# Design review: a helical minibinder against a Hyphomicrobiales transcriptional regulator

The starting design was a 68-residue minibinder that laid its second and third helices against a transcriptional regulatory protein from Hyphomicrobiales.

Target sequence, possibly one domain of the protein: MKRLEENGAIEKYVAVLNHANLGYNNIAFVEITLDKHDDKVLDRFGTALSRIPEVMEAYLVTGDYDYLIKVVVRDTDHYERFLRQSLYRIPGIRQSRTTFGLRTLKRQISIDPSKAGPP

Starting binder: SHERARIRRKLEELLRYAEEKGASEGLINIIRMMLIILDFISEEEFEYQADHFESLIPLIERIIPAQQ

In silico complex, binder last:
């Protein structure tokens, strides 16, 4: 552990929570396309996304859309509030597309350091 | 639109079927969230993803009959 900390391989320590135990039963993946793609619009949108508590992961991506985000909510009312009060309050969304996680097959937070190969 | 209304009716039928069969809370919530999205998005956004909405219905319907 100390060698990994000293060389910066360990960024931080976090608890991995059981979201379902805490009442967070639904995972949604949202693909977002913006109206404009200039640098200032992309930066402002990305910053706004990063501040939304329901957004667990957010990525600027290559492809047919601009952002992929992972969203976790408690229930249907929470999801509606997220859309209305958080996501669509950010200017510039042309369209979004949601897919839902039906079953979690694997959730791994960090790579296995024993698999990272020899020094 | 006529297409949006048709898909909404299919989702509403799917929700009733899921409730009748005692599907999990998570699966029922997914169907309800699909209905919320359908009512929330613009017509342009709906046209972009209409096929996506329709393709999910038989996938979800296939999972529901596995309930006890």
């Amino acid at each position: 552990m100390k060698r990994l900390e000293e060389n910066g391989a360990i960024e931080k320590y976090v608890a991995v929570l059981n979201h379902a135990n805490l009442g967070y039963n639904n995972i949604a993946f949202v693909e977002i396309t913006l109206d404009k793609h200039d640098d200032k619009v992309l930066d402002r949108f990305g910053t706004a996304l990063s501040r939304i508590p329901e957004v667990m992961e957010a990525y600027l991506v290559t492809g047919d859309y601009d952002y992929l985000i992972k969203v976790v909510v408690r229930d249907t009312d929470h999801y509606e509030r997220f859309l209305r009060q958080s996501l669509y309050r950010i200017p510039g969304i042309r369209q979004s597309r949601t897919t839902f996680g039906l079953r979690t097959l694997k959730r791994q937070i960090s790579i296995d350091p024993s698999k990272a190969g020899p020094p | 639109s006529h297409e949006r209304a048709r898909i909404r009716r299919k989702l509403e039928e799917l929700l009733r079927y899921a409730e009748e069969k005692g599907a999990s809370e998570g699966l029922i919530n997914i169907i309800r969230m699909m209905l919320i999205i359908l009512d929330f998005i613009s017509e342009e956004e709906f046209e972009y993803q209409a096929d996506h909405f329709e393709s999910l219905i038989p996938l979800i319907e296939r999972i529901i009959p596995a309930q006890q």

On binder helix 2, Ile30, Met33, Met34 and Ile37 gathered around target Phe100, while Ile36 and Phe40 covered the helical surface from target Thr76 to Tyr88. Binder Gly26 and Asn29 hydrogen-bonded to target Asn26. Helix 3 followed the target strand from Gln95 to Thr98, meeting it through binder Glu45, Tyr48, Gln49 and His52.

All structures, and all verdicts on binding, were computed rather than measured. Each variant was built from and compared with the best design so far, called the reference.

## 1. I36H and H52W

Binder Ile36 rested on target Thr76 and Glu80, while binder His52 touched target Arg97 and hydrogen-bonded to the Thr98 backbone. The sequence containing I36H and H52W was predicted to bind more loosely and was dropped. It could not be placed reliably on the target. Tryptophan may have been too bulky beside the strand, or histidine too polar to replace Ile36.

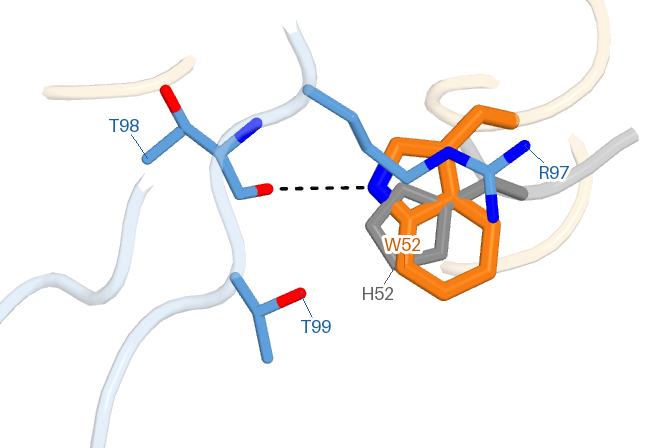
H52W beside target Arg97, Thr98 and Thr99, with the old side chain gray, the new one orange and target residues blue. Here and below, any dashes link polar atoms that lie close in one sampled model; a bond that most other predictions lack is treated as absent in the text.

## 2. F40V and E45N

Binder Phe40 lay against target Leu83, Arg84 and Tyr88. Binder Glu45 touched target Gln95 and hydrogen-bonded to Tyr88 and the Ser96 backbone. With both changes present, the predicted hold stayed about the same, and the starting design remained the reference.

Val40 kept the same neighbours, and Asn45 bonded to both the backbone and side chain of target Ser96. Binder Gln49 and His52 lost bonds to the strand's backbone, possibly offsetting any gain.

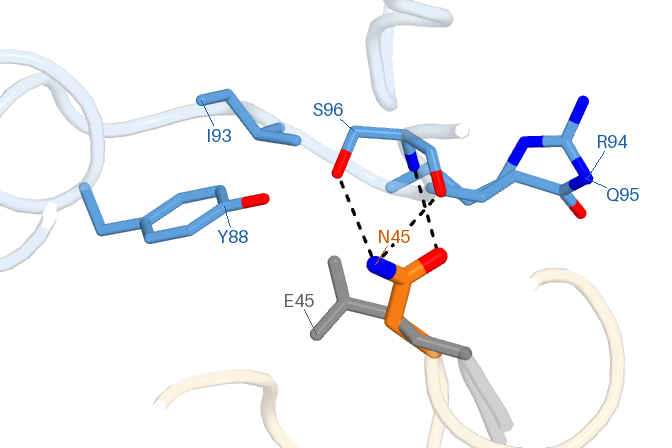
E45N with target Tyr88, Gln95 and Ser96.

## 3. Y48M and Q49M

Binder Tyr48 leaned on target Gln95, and binder Gln49 touched target Arg97 while bonding to the Ser96 backbone. The double-methionine variant was the weaker binder in prediction and was set aside. Its position was uncertain, but methionine cannot donate glutamine's side-chain hydrogen bond and lacks tyrosine's flat ring, so either loss could have mattered.

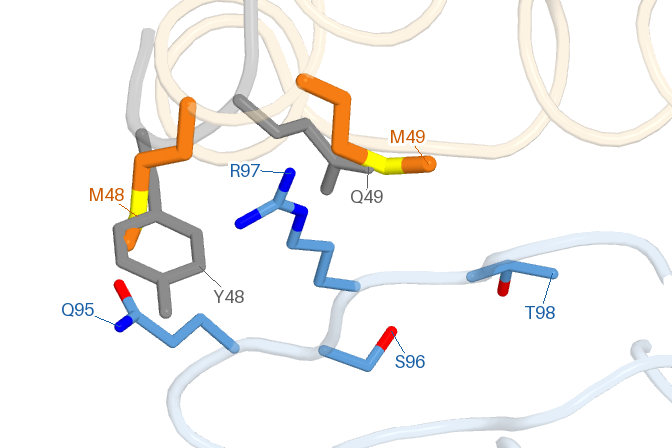
Y48M and Q49M along target Gln95 to Thr98.

## 4. I30R and L59F

Binder Ile30 sat on target Phe100, and binder Leu59 only grazed target Leu102. The sequence containing I30R and L59F was computed to bind more loosely, leaving the reference unchanged. No dependable complex emerged. Placing a charge in a hydrophobic patch was a plausible cause, though the larger Phe59 may have contributed.

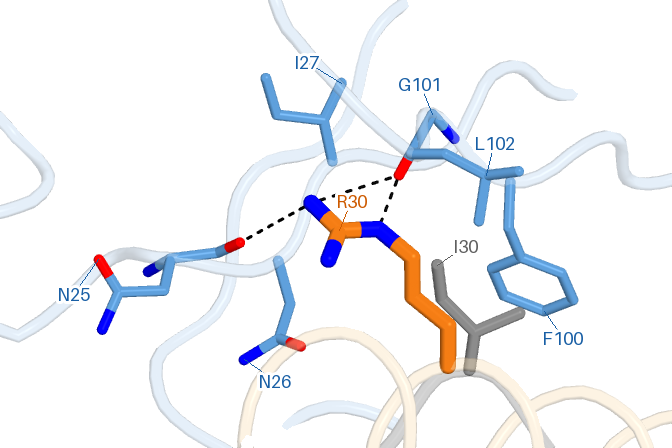
I30R near target Asn26, Phe100 and Leu102.

## 5. I36Q and E44R

Binder Ile36 contacted target Thr76 and Glu80, whereas binder Glu44 had no lasting target partner. With I36Q and E44R present, the modelled hold loosened, and neither was kept. The new contacts were unresolved. As in variant 1, a polar residue may have packed less well than Ile36, since even threonine and glutamate offer carbon surfaces to a hydrophobic neighbour.

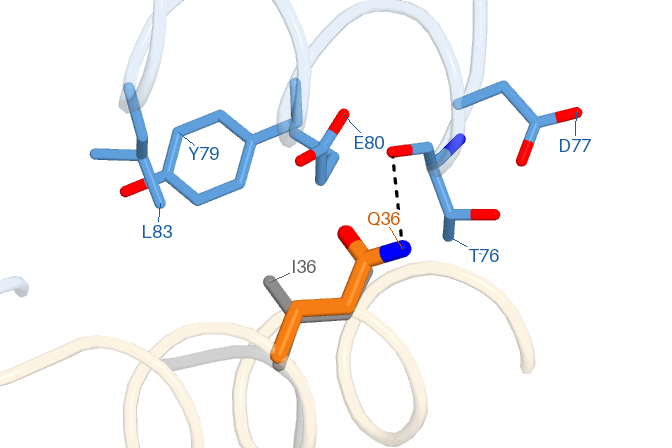
I36Q facing target Thr76, Tyr79 and Glu80.

## 6. E44Y and E45L

Binder Glu44 made no consistent contact, while Glu45 bonded to target Tyr88 and the Ser96 backbone. This variant was predicted to be weaker than the reference and was discarded. It settled into no convincing arrangement. Leucine's side chain cannot form hydrogen bonds, which may have cost helix 3 an anchor.

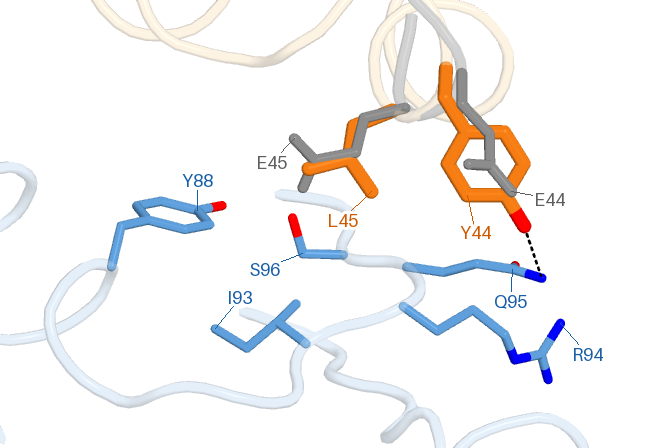
E44Y and E45L near target Tyr88, Gln95 and Ser96.

## 7. E25Y and E45K

Binder Glu25 brushed target Asn25, and binder Glu45 engaged target Tyr88, Gln95 and Ser96. The sequence containing E25Y and E45K was expected to bind more loosely and was not retained. Its placement was doubtful. Lysine's length and reversed charge may have suited the Ser96 site poorly, although an effect of Tyr25 could not be excluded.

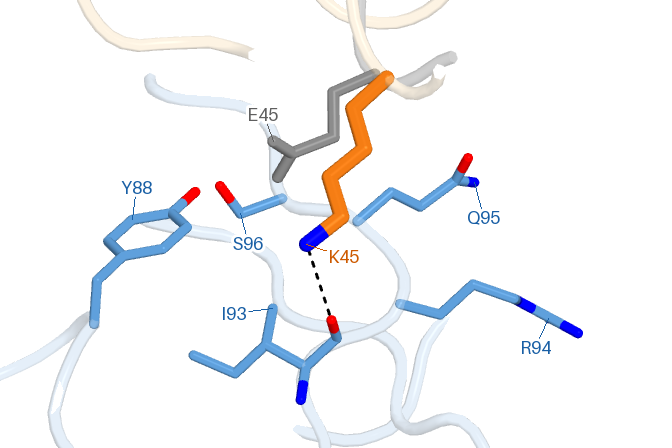
E45K beside target Tyr88, Arg94 and Ser96.

## 8. L27A and E45N

Binder Leu27 scarcely reached target Leu102, while binder Glu45 bridged target Tyr88 and the Ser96 backbone. With L27A and E45N present, the predicted hold tightened, and this variant became the reference.

Ala27 made no regular contact. Asn45 touched target Gln95 and bonded to the backbone and side chain of Ser96, a role suited to an amide that both donates and accepts hydrogen bonds. Helix 2 contacts also shifted: binder Asn29, Ile30 and Ile36 gained target Thr76, Leu102 and Tyr79, respectively. Binder Gly26 lost its bond to target Asn26, and binder Ile37 lost target Thr98 and Phe100. Because E45N with F40V had made little difference, asparagine alone could not be credited.

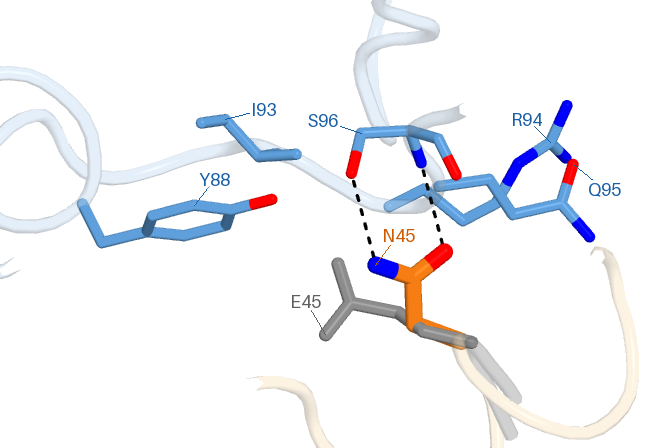
E45N among target Tyr88, Gln95 and Ser96.

## 9. G26K and I30V

Binder Gly26 now lacked a stable partner, and Ile30 touched target Phe100 and Leu102. The G26K and I30V variant was computed to be neither clearly stronger nor weaker, so the reference stood. Val30 preserved both contacts and Lys26 reached target Leu102, suggesting that a smaller branched hydrophobe could serve this patch.

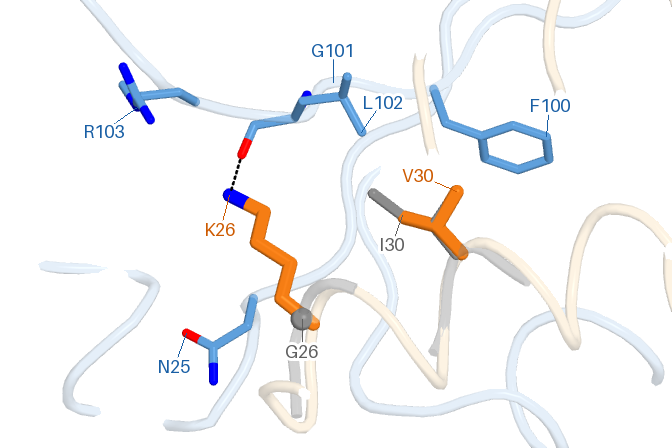
G26K and I30V near target Phe100 and Leu102.

## 10. H52T and I60V

Binder His52 lay against target Arg97 and bonded to the Thr98 backbone, while binder Ile60 skimmed target Leu102. The sequence containing H52T and I60V was predicted to bind more tightly, and both changes were carried forward.

Thr52 touched and hydrogen-bonded to target Arg97, which also gained a salt bridge with binder Asp51 and a bond to the binder's Tyr48 backbone. Val60 remained peripheral. The small hydroxyl side chain may have let the arginine settle against helix 3, though the changes were not tested separately.

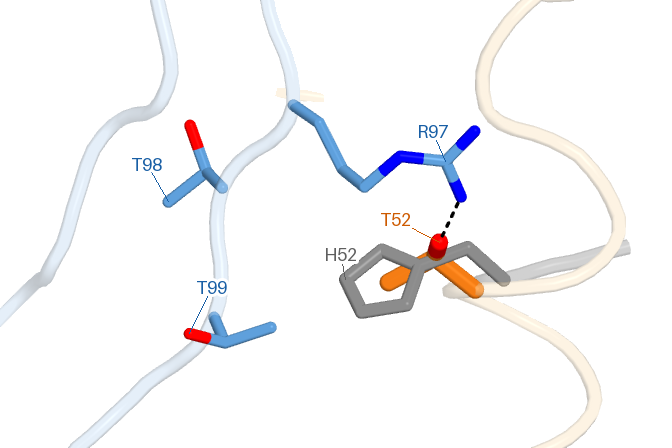
H52T facing target Arg97, Thr98 and Thr99.

## 11. N29S and F40K

Binder Asn29 bonded to target Asn26 and touched Thr76, while binder Phe40 covered target Leu83, Arg84 and Tyr88. With N29S and F40K present, the predicted hold loosened sharply, and the pair was rejected. No trustworthy binding mode was found. Serine may have been too short to reach its partner, and lysine would have brought positive charge close to target Arg84.

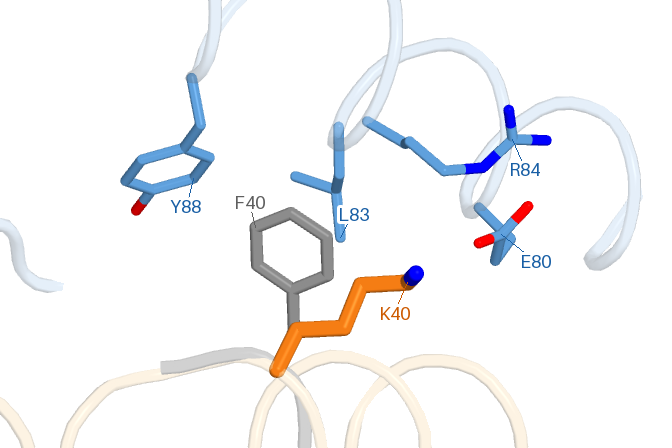
F40K, overlaid on the reference's pose, with target Leu83, Arg84 and Tyr88.

## 12. I30N and L59Y

Binder Ile30 nestled against target Phe100 and Leu102, and binder Leu59 had only slight contact with the latter. This variant was modelled as a far weaker binder and was dropped.

Asn30 bonded to the target Gly101 backbone and kept Leu102 but left Phe100. Binder Tyr59 met target Leu102, and binder Asn29 lost its bond to target Asn26. The new contacts apparently did not repay those losses.

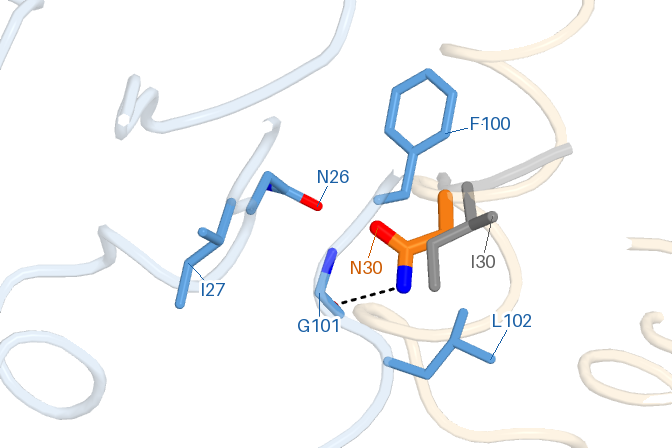
I30N beside target Phe100, Gly101 and Leu102.

## 13. M33A and Q49Y

Binder Met33 spanned target Asn26, Tyr79 and Phe100. Binder Gln49 touched target Arg97 and bonded to the backbones of Ser96 and Thr98. The sequence containing M33A and Q49Y was predicted to bind far more loosely and was discarded. Its geometry remained unclear. Alanine may have left a central cavity, and tyrosine probably could not reproduce glutamine's bonds.

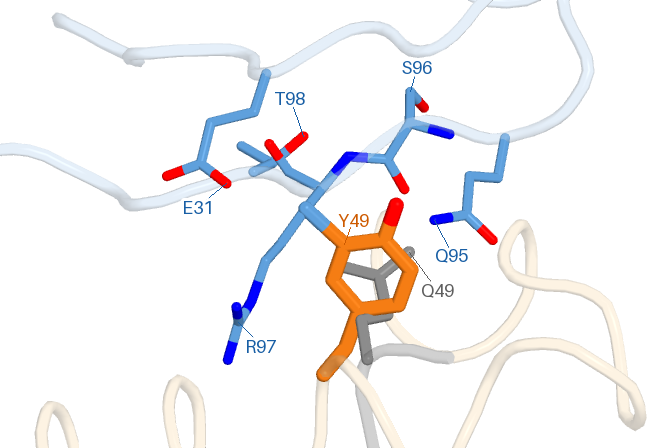
Q49Y with target Ser96, Arg97 and Thr98.

## 14. Y48M and V60A

Binder Tyr48 stretched over target Gln95, Ser96 and Arg97, bonding to the last through its own backbone. Binder Val60 just reached target Leu102. With Y48M and V60A present, the computed hold loosened greatly, and the reference stayed. Contacts could not be assigned with confidence. A second setback involving Y48M suggested that the ring mattered, although neither variant isolated it.

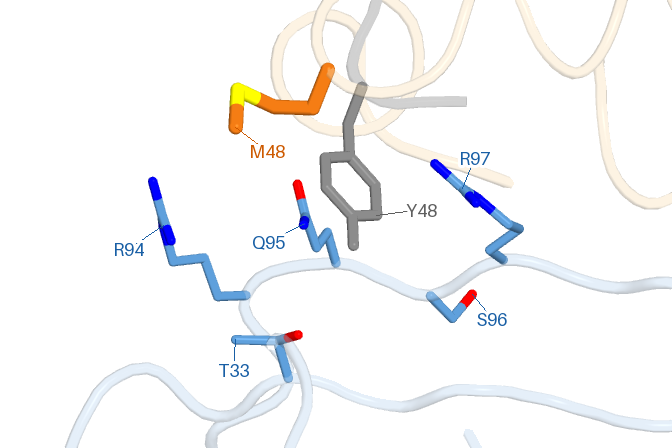
Y48M along target Gln95, Ser96 and Arg97.

## 15. I37T and F40V

In the reference, binder Ile37 contacted target Tyr79, Leu83 and Phe100, and binder Phe40 met target Leu83, Arg84 and Tyr88. The I37T and F40V variant was the stronger binder in prediction and became the reference.

Thr37 hydrogen-bonded to target Tyr79, Val40 retained phenylalanine's partners, and binder Ile41 gained target Tyr88. Target Arg97 lost its links to binder Asp51 and the Tyr48 backbone. A hydroxyl partner for the tyrosine, together with smaller side chains, may have seated helix 2 better. F40V had brought no net gain in variant 2, so any contribution may have depended on context.

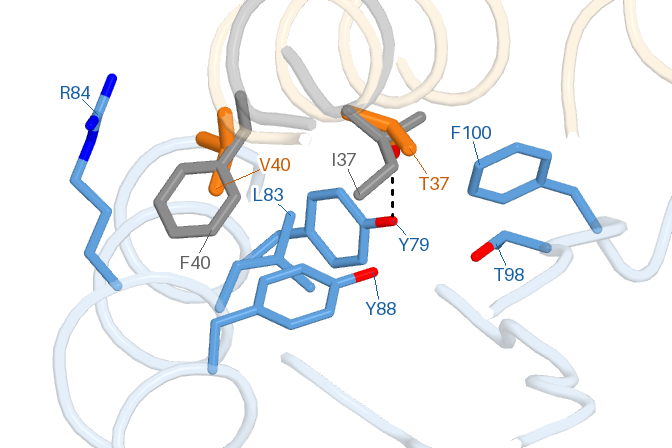
I37T and F40V against target Tyr79, Leu83, Arg84 and Tyr88.

## 16. G26K and I30V

In the updated reference, binder Gly26 still had no persistent contact, and Ile30 still met target Phe100 and Leu102. The sequence containing G26K and I30V was predicted to bind with roughly unchanged tightness and was not adopted. As before, Val30 kept both partners and Lys26 touched target Leu102, consistent with a tolerance for valine here.

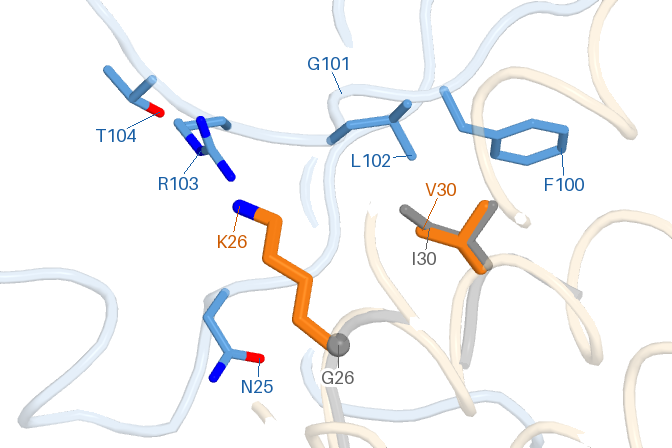
G26K and I30V beside target Phe100, Leu102 and Arg103.

## 17. I30W and V40I

Binder Ile30 covered target Phe100 and Leu102, and binder Val40 sat among target Leu83, Arg84 and Tyr88. With I30W and V40I present, the expected hold became much looser, and neither was kept.

Trp30 left target Phe100 for Gly101, bonding to its backbone while still touching Leu102. Ile40 kept valine's partners, and target Arg97 regained its links to binder Tyr48 and Asp51. The loss of Phe100 contact echoed variant 12 and seemed the likelier cause, though crowding by Ile40 remained possible.

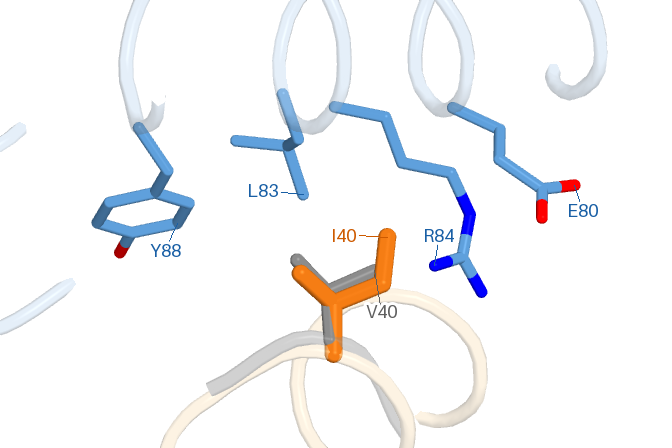
V40I among target Leu83, Arg84 and Tyr88.

## 18. N45G and F53M

Binder Asn45 touched target Gln95 and bonded to Ser96, whereas binder Phe53 had no sustained target contact. This variant was computed to be far weaker and was set aside. Neither new residue engaged the target consistently. Glycine removed the Ser96 bonds and may have destabilized helix 3, while F53M could have disturbed the binder's own packing.

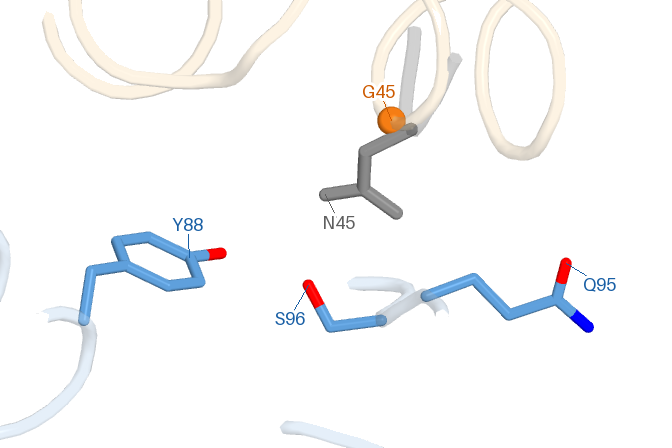
N45G near target Tyr88, Gln95 and Ser96.

## 19. T37V and V40Q

Binder Thr37 bonded to target Tyr79, and binder Val40 rested on target Leu83, Arg84 and Tyr88. The sequence containing T37V and V40Q was predicted to bind far more loosely, so the reference stood.

Val37 touched target Tyr79 and Thr98 without a hydrogen bond. Gln40 contacted target Leu83 and Tyr88 and bonded to the Arg84 backbone, and the binder's Tyr48 backbone regained target Arg97. Since valine resembles threonine in shape, the missing hydroxyl was a plausible cause, as was the cost of partly burying glutamine.

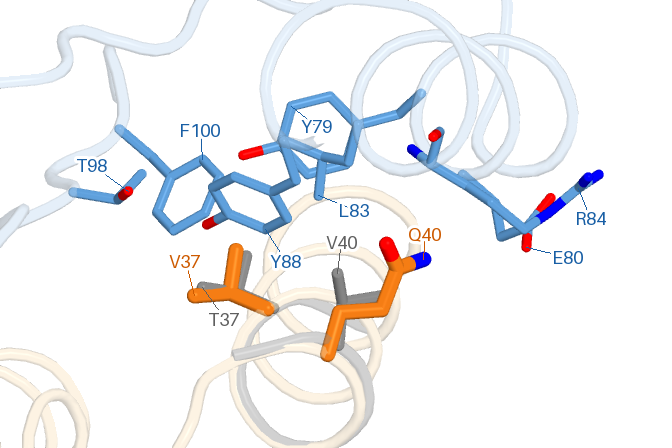
T37V and V40Q with target Tyr79, Leu83, Arg84 and Tyr88.

## The final design

The best design was variant 15, carrying L27A, I37T, F40V, E45N, H52T and I60V. It was predicted to bind far better than the start, with a confidently modelled interface.

Final binder: SHERARIRRKLEELLRYAEEKGASEGAINIIRMMLITLDVISEENFEYQADTFESLIPLVERIIPAQQ

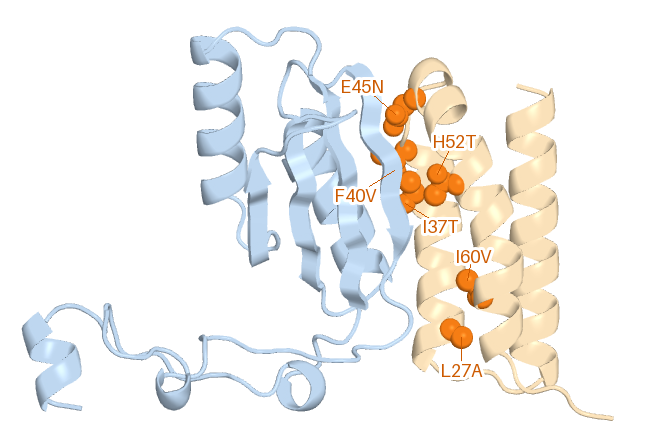
The final complex, with the target pale blue, the binder pale orange and side chains that differ from the start as orange spheres.

## What the target wanted

Because changes came in pairs, preferences at single positions remained inferences. On binder helix 2, the predictions favored isoleucine or valine at 30 against target Phe100 and Leu102, and retention of binder Met33 and Ile36 around target Tyr79. They also favored threonine at 37, bonding to that tyrosine, paired with a compact valine at 40 against target Leu83, Arg84 and Tyr88.

On binder helix 3, they favored hydrogen-bonding side chains matched to the target strand: asparagine at 45 for Ser96, glutamine at 49 for the backbone, and threonine at 52 for Arg97, with the ring of binder Tyr48 lying alongside.

The predictions disfavored variants with polar, charged or bulky residues at binder position 30, polar ones at 36 or 40, alanine at 33, or tryptophan at 52. The same held for leucine, lysine or glycine at 45 and for the replacements tried at 48 and 49. Extra hydrogen bonds or salt bridges did not ensure better predicted binding, particularly when position 30 gave up its contact with target Phe100.